A phenylalanine that follows two prolines is the most distinctive residue of this site, on a PIN domain-containing protein from Micrococcales. The binder is a helical minibinder of 64 residues. Every structure and binding outcome here is a computational estimate, and none has been measured.

Target: MTRPAVDRPRVYADGSALSRYLAGAPGGDQWRAWADEHEADLVVSPLSLTELRGTARWRDRTARDVAQSVGERLELVRFSDQAILRATDVASVLPPFTALHLGTALAHRDVTTVATYEVHLARVAALHGLVVLSPGRPERWWERDTTPWVRG

Starting binder: MSKEDEKFFEVLDKIMEIMVEKDVDEEAQREIFRLLARVIKAFRNGFSEDQVEEFLEEIEELFQ

A model of the two together, with the target as the first chain:
């Protein structure tokens, strides 16, 4: 049995996961319980924060303050050439943001888990051998979802 | 958040707004991804004010 090369596994979160910090989000209690213990493992990209801000901006000042606080405290990873290359491999069959999230997660060796509640990202992350984390959702919920695949 | 990061987020915010407001077909999705890749590479090379304006105009034109 070969040990992973990763000393400290990280969790890459998209905006759907980060939106669970906002009041009233489905599964928010479960997300916050997980984050209370594991928030230091999170990494996010500028795209993740864009999605969170977009969701928060249509609510109220409290939601926007939460989104700002989340963006200030979480570790931000930048888009590398490798992230773009990996995203390009799947861009013909995935929405653009989903492709970029997957590419970013795959480009970071320390990332072993994708936190998401978006079904397309959950499906493709699992297919690429990443663990999918969605506190409050049933185990392997993306396998039972009936949403059609975007290309296949 | 730095001033350079603010410009990058401004462009990303605009792309997201268009994707949410419009019914983006497969061809438009491929063009959006190519634009994202260009924006990301420009940001890594020192995102100028002129480039920000050019990207914002290009995004607006995609959905006329």
């Amino acid at each position: 049995m070969t040990r992973p090369a990763v000393d400290r596994p990280r969790v890459y979160a998209d905006g759907s996961a980060l939106s669970r910090y906002l009041a009233g989000a489905p599964g928010g209690d479960q997300w916050r319980a997980w984050a209370d213990e594991h928030e230091a493992d999170l990494v996010v990209s500028p795209l993740s924060l864009t999605e969170l801000r977009g969701t928060a901006r249509w609510r109220d000042r409290t939601a926007r303050d939460v989104a700002q606080s989340v963006g200030e405290r979480l570790e931000l990873v930048r888009f590398s050439d490798q992230a773009i290359l990996r995203a390009t491999d799947v861009a013909s069959v995935l929405p653009p943001f989903t492709a970029l999230h997957l590419g970013t997660a795959l480009a970071h060796r320390d990332v072993t888990t994708v936190a998401t509640y978006e079904v397309h990202l959950a499906r493709v992350a699992a297919l690429h051998g990443l663990v999918v984390l969605s506190p409050g959702r049933p185990e392997r919920w993306w396998e039972r979802d009936t949403t059609p695949w975007v290309r296949g | 958040m730095s001033k350079e990061d603010e410009k990058f987020f401004e462009v990303l915010d605009k792309i997201m707004e268009i994707m949410v407001e419009k019914d983006v077909d497969e061809e438009a999705q491929r063009e959006i991804f190519r634009l994202l890749a260009r924006v990301i590479k420009a940001f890594r090379n020192g995102f100028s004010e002129d480039q920000v304006e050019e990207f914002l105009e290009e995004i607006e034109e995609l959905f006329q």

Residues written like F97, that phenylalanine, belong to the target, while binder residues go by position. Each candidate is made from the running best, initially the starting binder, and its edits carry forward only if it takes that place.

Problem: A candidate changes E to Y at position 17, Q to R at 29 and F to G at 33. The glutamate has no steady contact, the glutamine touches P96, and the phenylalanine lies against A87, T88, A91, P96 and A99. True or false: these edits are predicted to favor binding.

Solution: False; they are predicted to disfavor it greatly, and no reliable pose emerges. Glycine probably leaves a nonpolar hollow empty and destabilizes the binder's second helix, though the other edits may contribute.

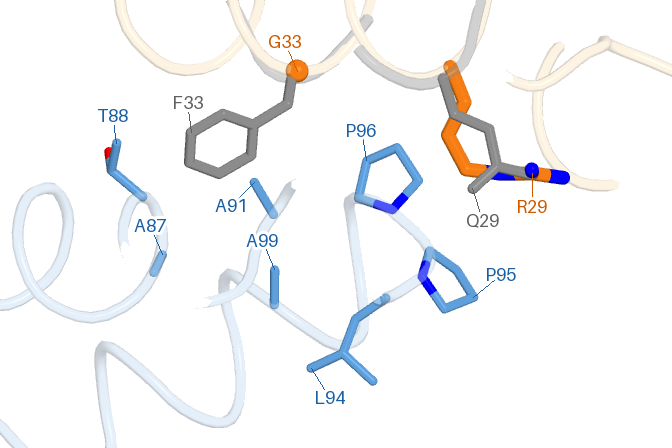
F to G at 33 and Q to R at 29, laid onto the earlier pose near A87, A91 and P96, with old side chains gray, new ones orange and target residues blue. The close-ups each come from a single predicted structure, whose polar contacts are dashed; the text goes by what most predictions agree on, which may be fewer bonds.

Problem: Will F to L at position 9, R to M at 30 and F to Q at 33 let the binder engage more strongly? Position 9 rests on P46, L49 and R53, 30 has no regular partner, and 33 fills the hollow around A87.

Solution: No, far less strongly, by prediction. Leucine keeps only P46 and glutamine only A91, while methionine finds S92. Losing both rings likely uncovers too much surface.

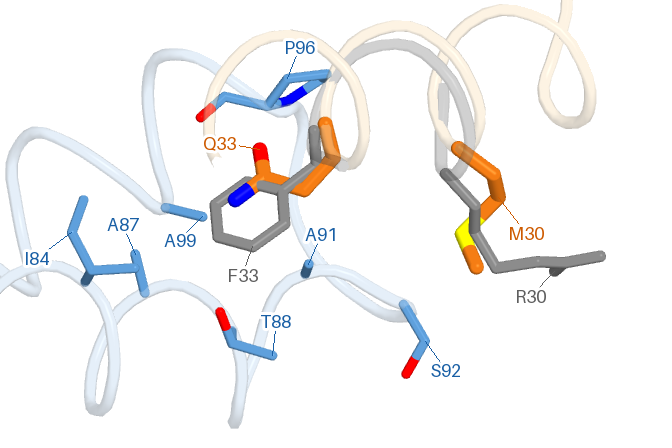
F to Q at 33 and R to M at 30, near A87, A91, S92 and P96.

Problem: Say what E to D at position 17, I to F at 32 and F to L at 33 do to the interaction. Position 17 is unengaged, 32 touches P96, and 33 spans A87 to A99.

Solution: They loosen the modelled interaction sharply. The pose shifts, with the new ring meeting F97, leucine reaching only P96 and aspartate still free. A ring next door apparently cannot replace the one at 33.

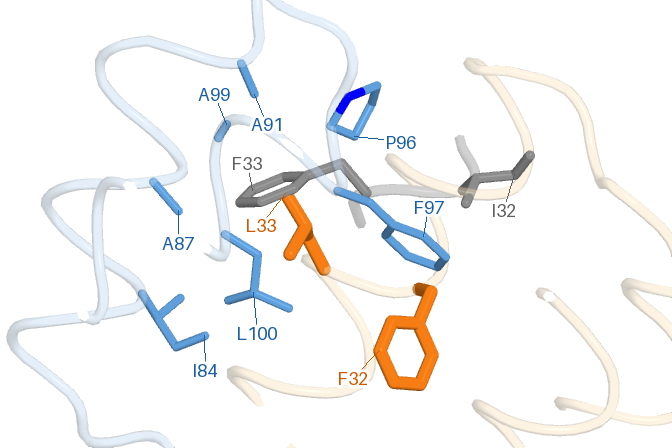
F to L at 33 and I to F at 32, near A87, P96 and F97.

Problem: With F to Y at position 9 and Q to M at 29, is binding tightened or loosened? The phenylalanine covers P46, L49 and R53, and the glutamine touches P96.

Solution: Seemingly neither, in the prediction, so the running best stays. Both replacements keep the same partners, and tyrosine presumably fits because it preserves the ring.

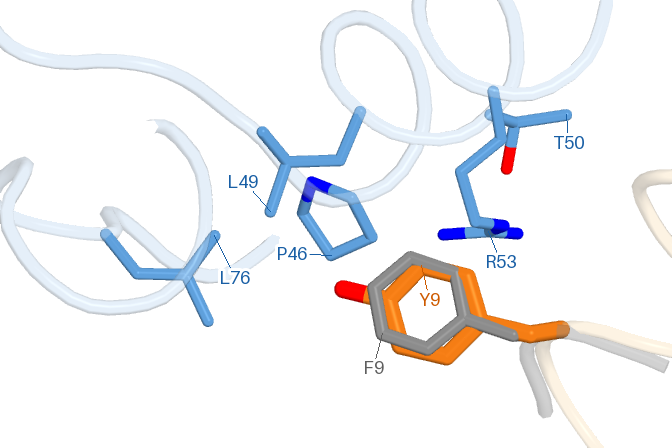
F to Y at 9, near P46, L49 and R53.

Problem: True or false: F to Q at position 9, R to W at 30 and L to M at 36 would favor binding. Position 9 lies on P46, L49 and R53, 30 is free, and 36 contacts P96 and F97.

Solution: False; computed binding is much weaker. Glutamine hydrogen-bonds to T50 and the P46 backbone but gives up L49 and R53. Tryptophan reaches A91 and S92, and methionine keeps only F97. The new contacts seem poor payment for the lost packing.

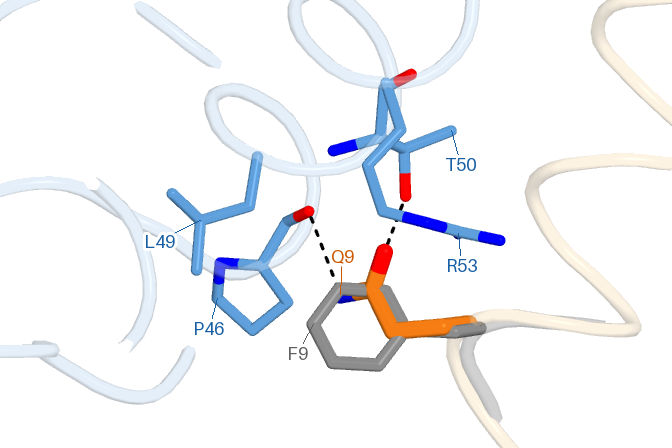
F to Q at 9, near P46, T50 and R53.

Problem: Will D to Q at position 5, L to I at 36 and K to R at 41 strengthen engagement? The aspartate forms a salt bridge with R78, the leucine meets P96 and F97, and the lysine rests on I84.

Solution: No, engagement is expected to weaken greatly. Glutamine merely grazes L76, isoleucine loses P96, and arginine stays on I84. The missing charge pair, the altered branching at 36 or both could be responsible.

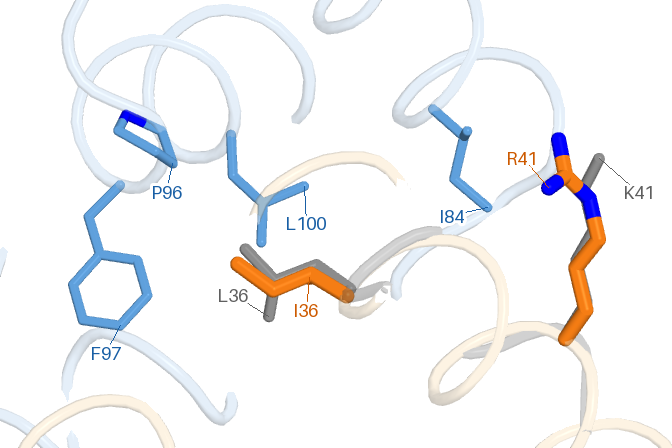
L to I at 36 and K to R at 41, near I84, P96 and F97.

Problem: Say what F to Y at position 8, L to Y at 12 and D to Q at 13 do. Position 8 touches P46 and F79, 12 touches P46 and T50, and 13 pairs with R53.

Solution: They loosen the predicted interaction severely, leaving no trustworthy pose. Two tyrosines may crowd the surface around P46, but there are no contacts to confirm this.

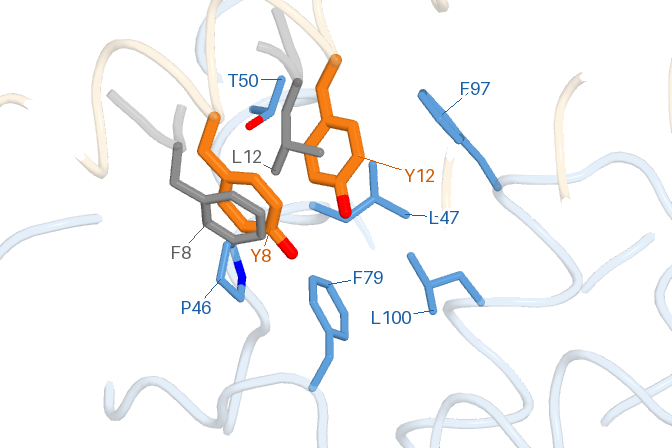
L to Y at 12 and F to Y at 8, near P46, T50 and F79.

Problem: With D to W at position 13 and I to A at 40, is binding tightened or loosened? The aspartate pairs with R53, and the isoleucine nestles among F79, I84 and L100.

Solution: Loosened, by the look of the model. Tryptophan lies against G54 and R57, and the glutamate at 6 takes over R53. Alanine falls short of L100, plausibly leaving a gap in the nonpolar packing.

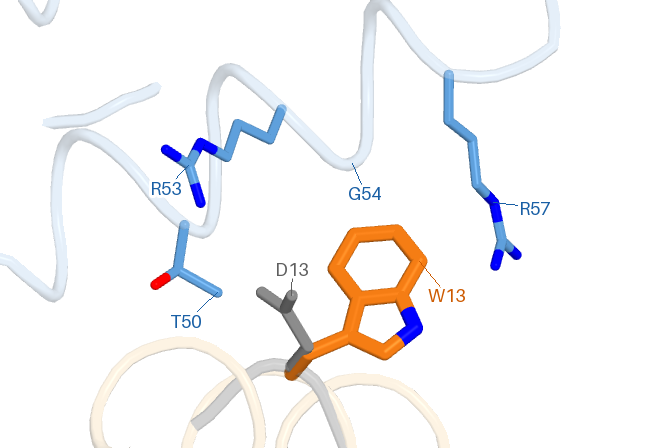
D to W at 13, near R53, G54 and R57.

Problem: True or false: F to L at position 8, R to Q at 30 and I to M at 32 would favor binding. Position 8 contacts P46 and F79, 30 has no lasting contact, and 32 contacts P96.

Solution: False; predicted binding is essentially unaffected, and the edits are dropped. Leucine keeps P46, glutamine brushes S92 and methionine holds P96. Nonpolar substitutes of moderate size appear adequate at 8 and 32.

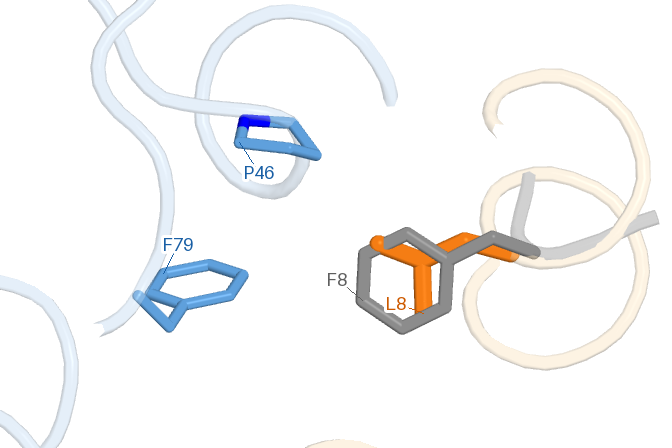
F to L at 8, near P46 and F79.

Problem: Will M to Q at position 19 and E to P at 26 let the binder engage more strongly? The methionine lies on P96 and F97, while the glutamate has no steady partner.

Solution: Yes, more strongly, as computed, and this becomes the running best. Glutamine keeps both contacts and adds a hydrogen bond to the F97 backbone, which may explain the gain. Proline makes no steady contact but could stabilize the start of the second helix.

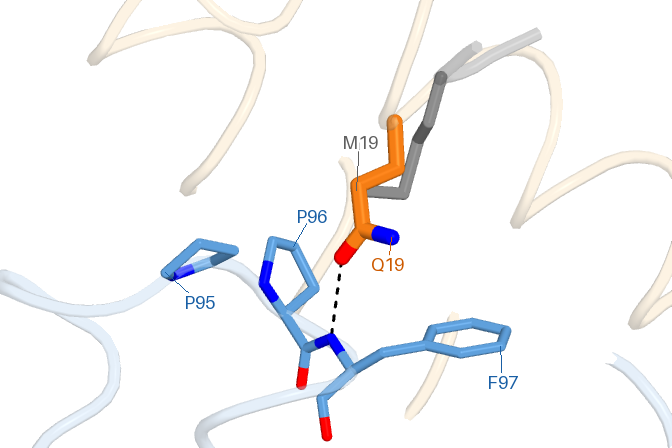
M to Q at 19, near P95, P96 and F97.

Problem: Say what L to S at position 12, V to D at 24 and A to L at 37 do. The leucine now touches P46, L47 and T50, the valine is unengaged in a loop, and the alanine just reaches I84.

Solution: They tighten the predicted interaction, giving a new running best. Serine hydrogen-bonds to T50, aspartate skims R151, and leucine packs against I84. The ring at 8 gains L47 and regains F79, perhaps using room the serine frees. Credit belongs to the edits as a group.

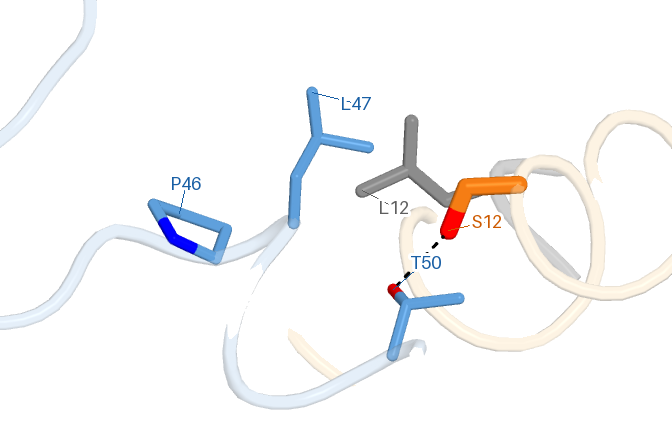
L to S at 12, near P46, L47 and T50.

Problem: With F to Y at position 9, M to F at 16 and R to M at 44, is binding tightened or loosened? Position 9 covers P46, L49, T50 and R53, and 16 covers T50, E51 and F97. The arginine touches F79 and I84, pairs with D81 and hydrogen-bonds to the F79 backbone.

Solution: Seemingly neither, by calculation, and nothing carries forward. Tyrosine loses T50, phenylalanine adds G54, and methionine trades the polar bonds for packing on F79 and S80. Those bonds look dispensable here.

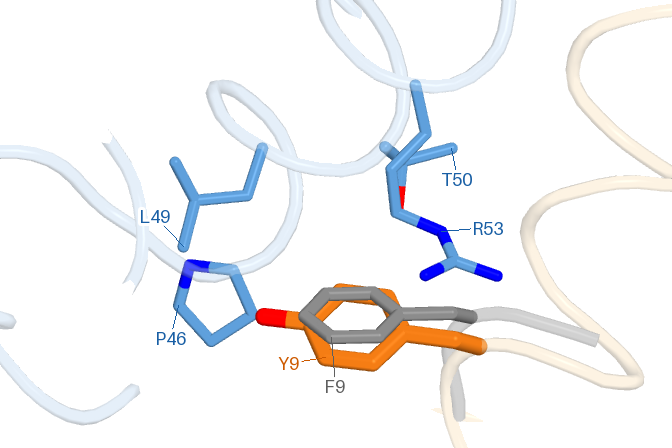
F to Y at 9, near P46, L49, T50 and R53.

Problem: True or false: L to D at position 36 and R to W at 44 would favor binding. The leucine sits among L47, P96, F97 and L100, and the arginine engages F79, D81 and I84.

Solution: False; they are predicted to disfavor it heavily, and no dependable pose is found. Burying a charge among nonpolar residues is probably costly, and tryptophan's bulk may add to the trouble.

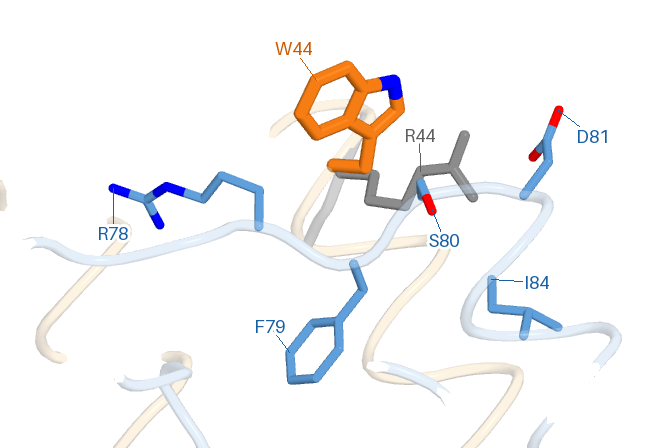
R to W at 44, laid onto the earlier pose near F79, D81 and I84.

Problem: Will F to Y at position 9 and M to F at 16 alone strengthen engagement? The old side chains span P46, L49, T50 and R53, and T50, E51 and F97, respectively.

Solution: No, the binder is expected to engage about as strongly, so the running best stands. Both keep their partners, and 16 adds G54. The similar result with methionine at 44 suggests that edit matters little.

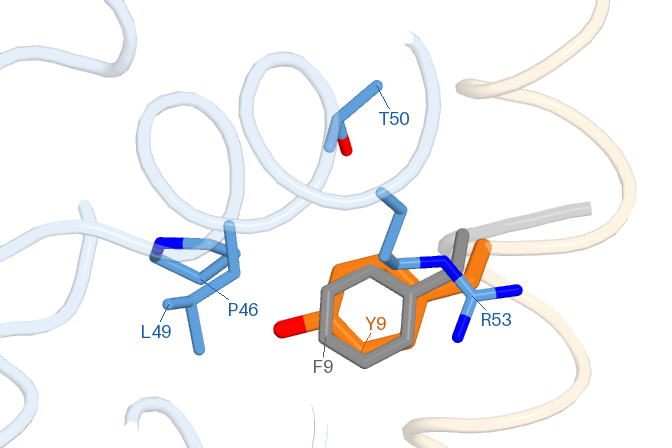
F to Y at 9, beside P46, T50 and R53.

Problem: Say what F to Y at position 9 and K to R at 41 do. The phenylalanine contacts P46, L49, T50 and R53, and the lysine contacts I84.

Solution: Nothing notable; the modelled interaction holds, and the running best remains. Tyrosine keeps every partner, while arginine only brushes I84. This hints that the earlier loss involving arginine at 41 came from the edits at 5 or 36.

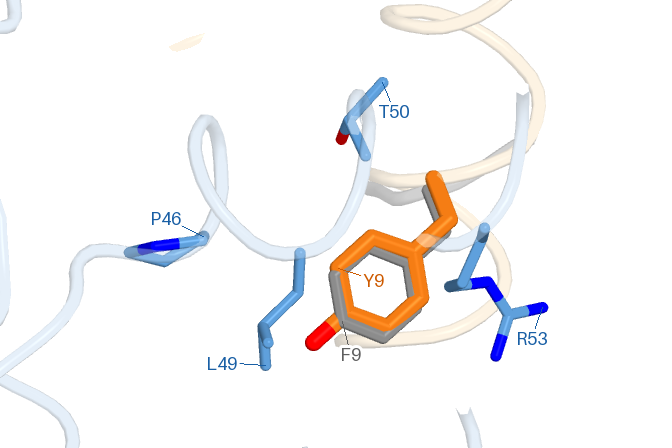
F to Y at 9, among P46, L49 and R53.

Problem: With F to T at position 8 and R to Y at 44, is binding tightened or loosened? The phenylalanine covers P46, L47 and F79, and the arginine engages F79, D81 and I84.

Solution: Greatly loosened, by the look of the prediction. The binder takes a different pose, in which threonine has no steady contact and tyrosine occupies P46, L47 and F79 and hydrogen-bonds to T50. Vacating that patch may let the binder slip out of register.

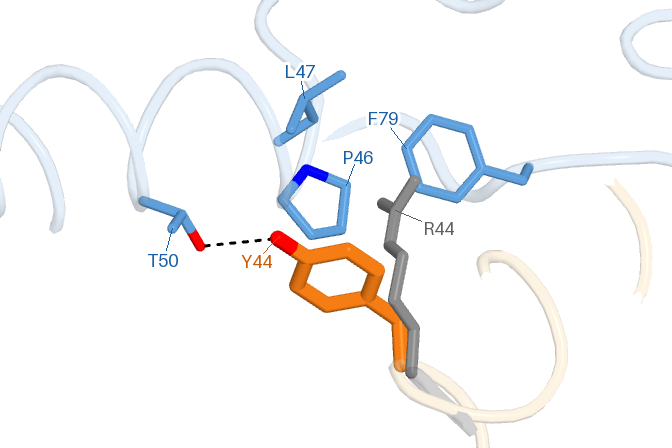
R to Y at 44, with the old binder overlaid on the candidate's pose, near P46, L47, T50 and F79.

The overall best carries S at 12, Q at 19, D at 24, P at 26 and L at 37. It is predicted to bind far better than the start, with a confidently modelled interface.

Final binder: MSKEDEKFFEVSDKIMEIQVEKDDDPEAQREIFRLLLRVIKAFRNGFSEDQVEEFLEEIEELFQ

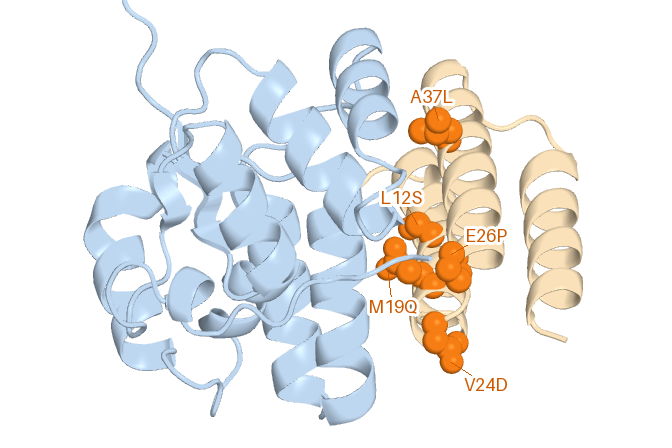
The whole final complex, with the target pale blue, the binder pale orange and side chains that differ from the start as orange spheres.

The predictions favor a nonpolar core on the binder's second helix: phenylalanine at 33 between A87 and P96, leucine at 36 against F97 and L100, leucine at 37 on I84, and isoleucine at 40 among F79, I84 and L100. On the first helix they favor phenylalanine or leucine at 8, phenylalanine or tyrosine at 9, and methionine or phenylalanine at 16.

Polar groups suit places with a partner: serine at 12 for T50, glutamine at 19 for the F97 backbone, and acidic residues at 5, 6, 13 and 17 facing R78, R53 and R57. Position 44 accepts arginine or methionine. Although these edits all came in combinations, the predictions argue against shrinking 33 or 40, replacing the leucine at 36, removing the ring at 9, placing threonine or tyrosine at 8, and putting bulky rings at 12 or 44.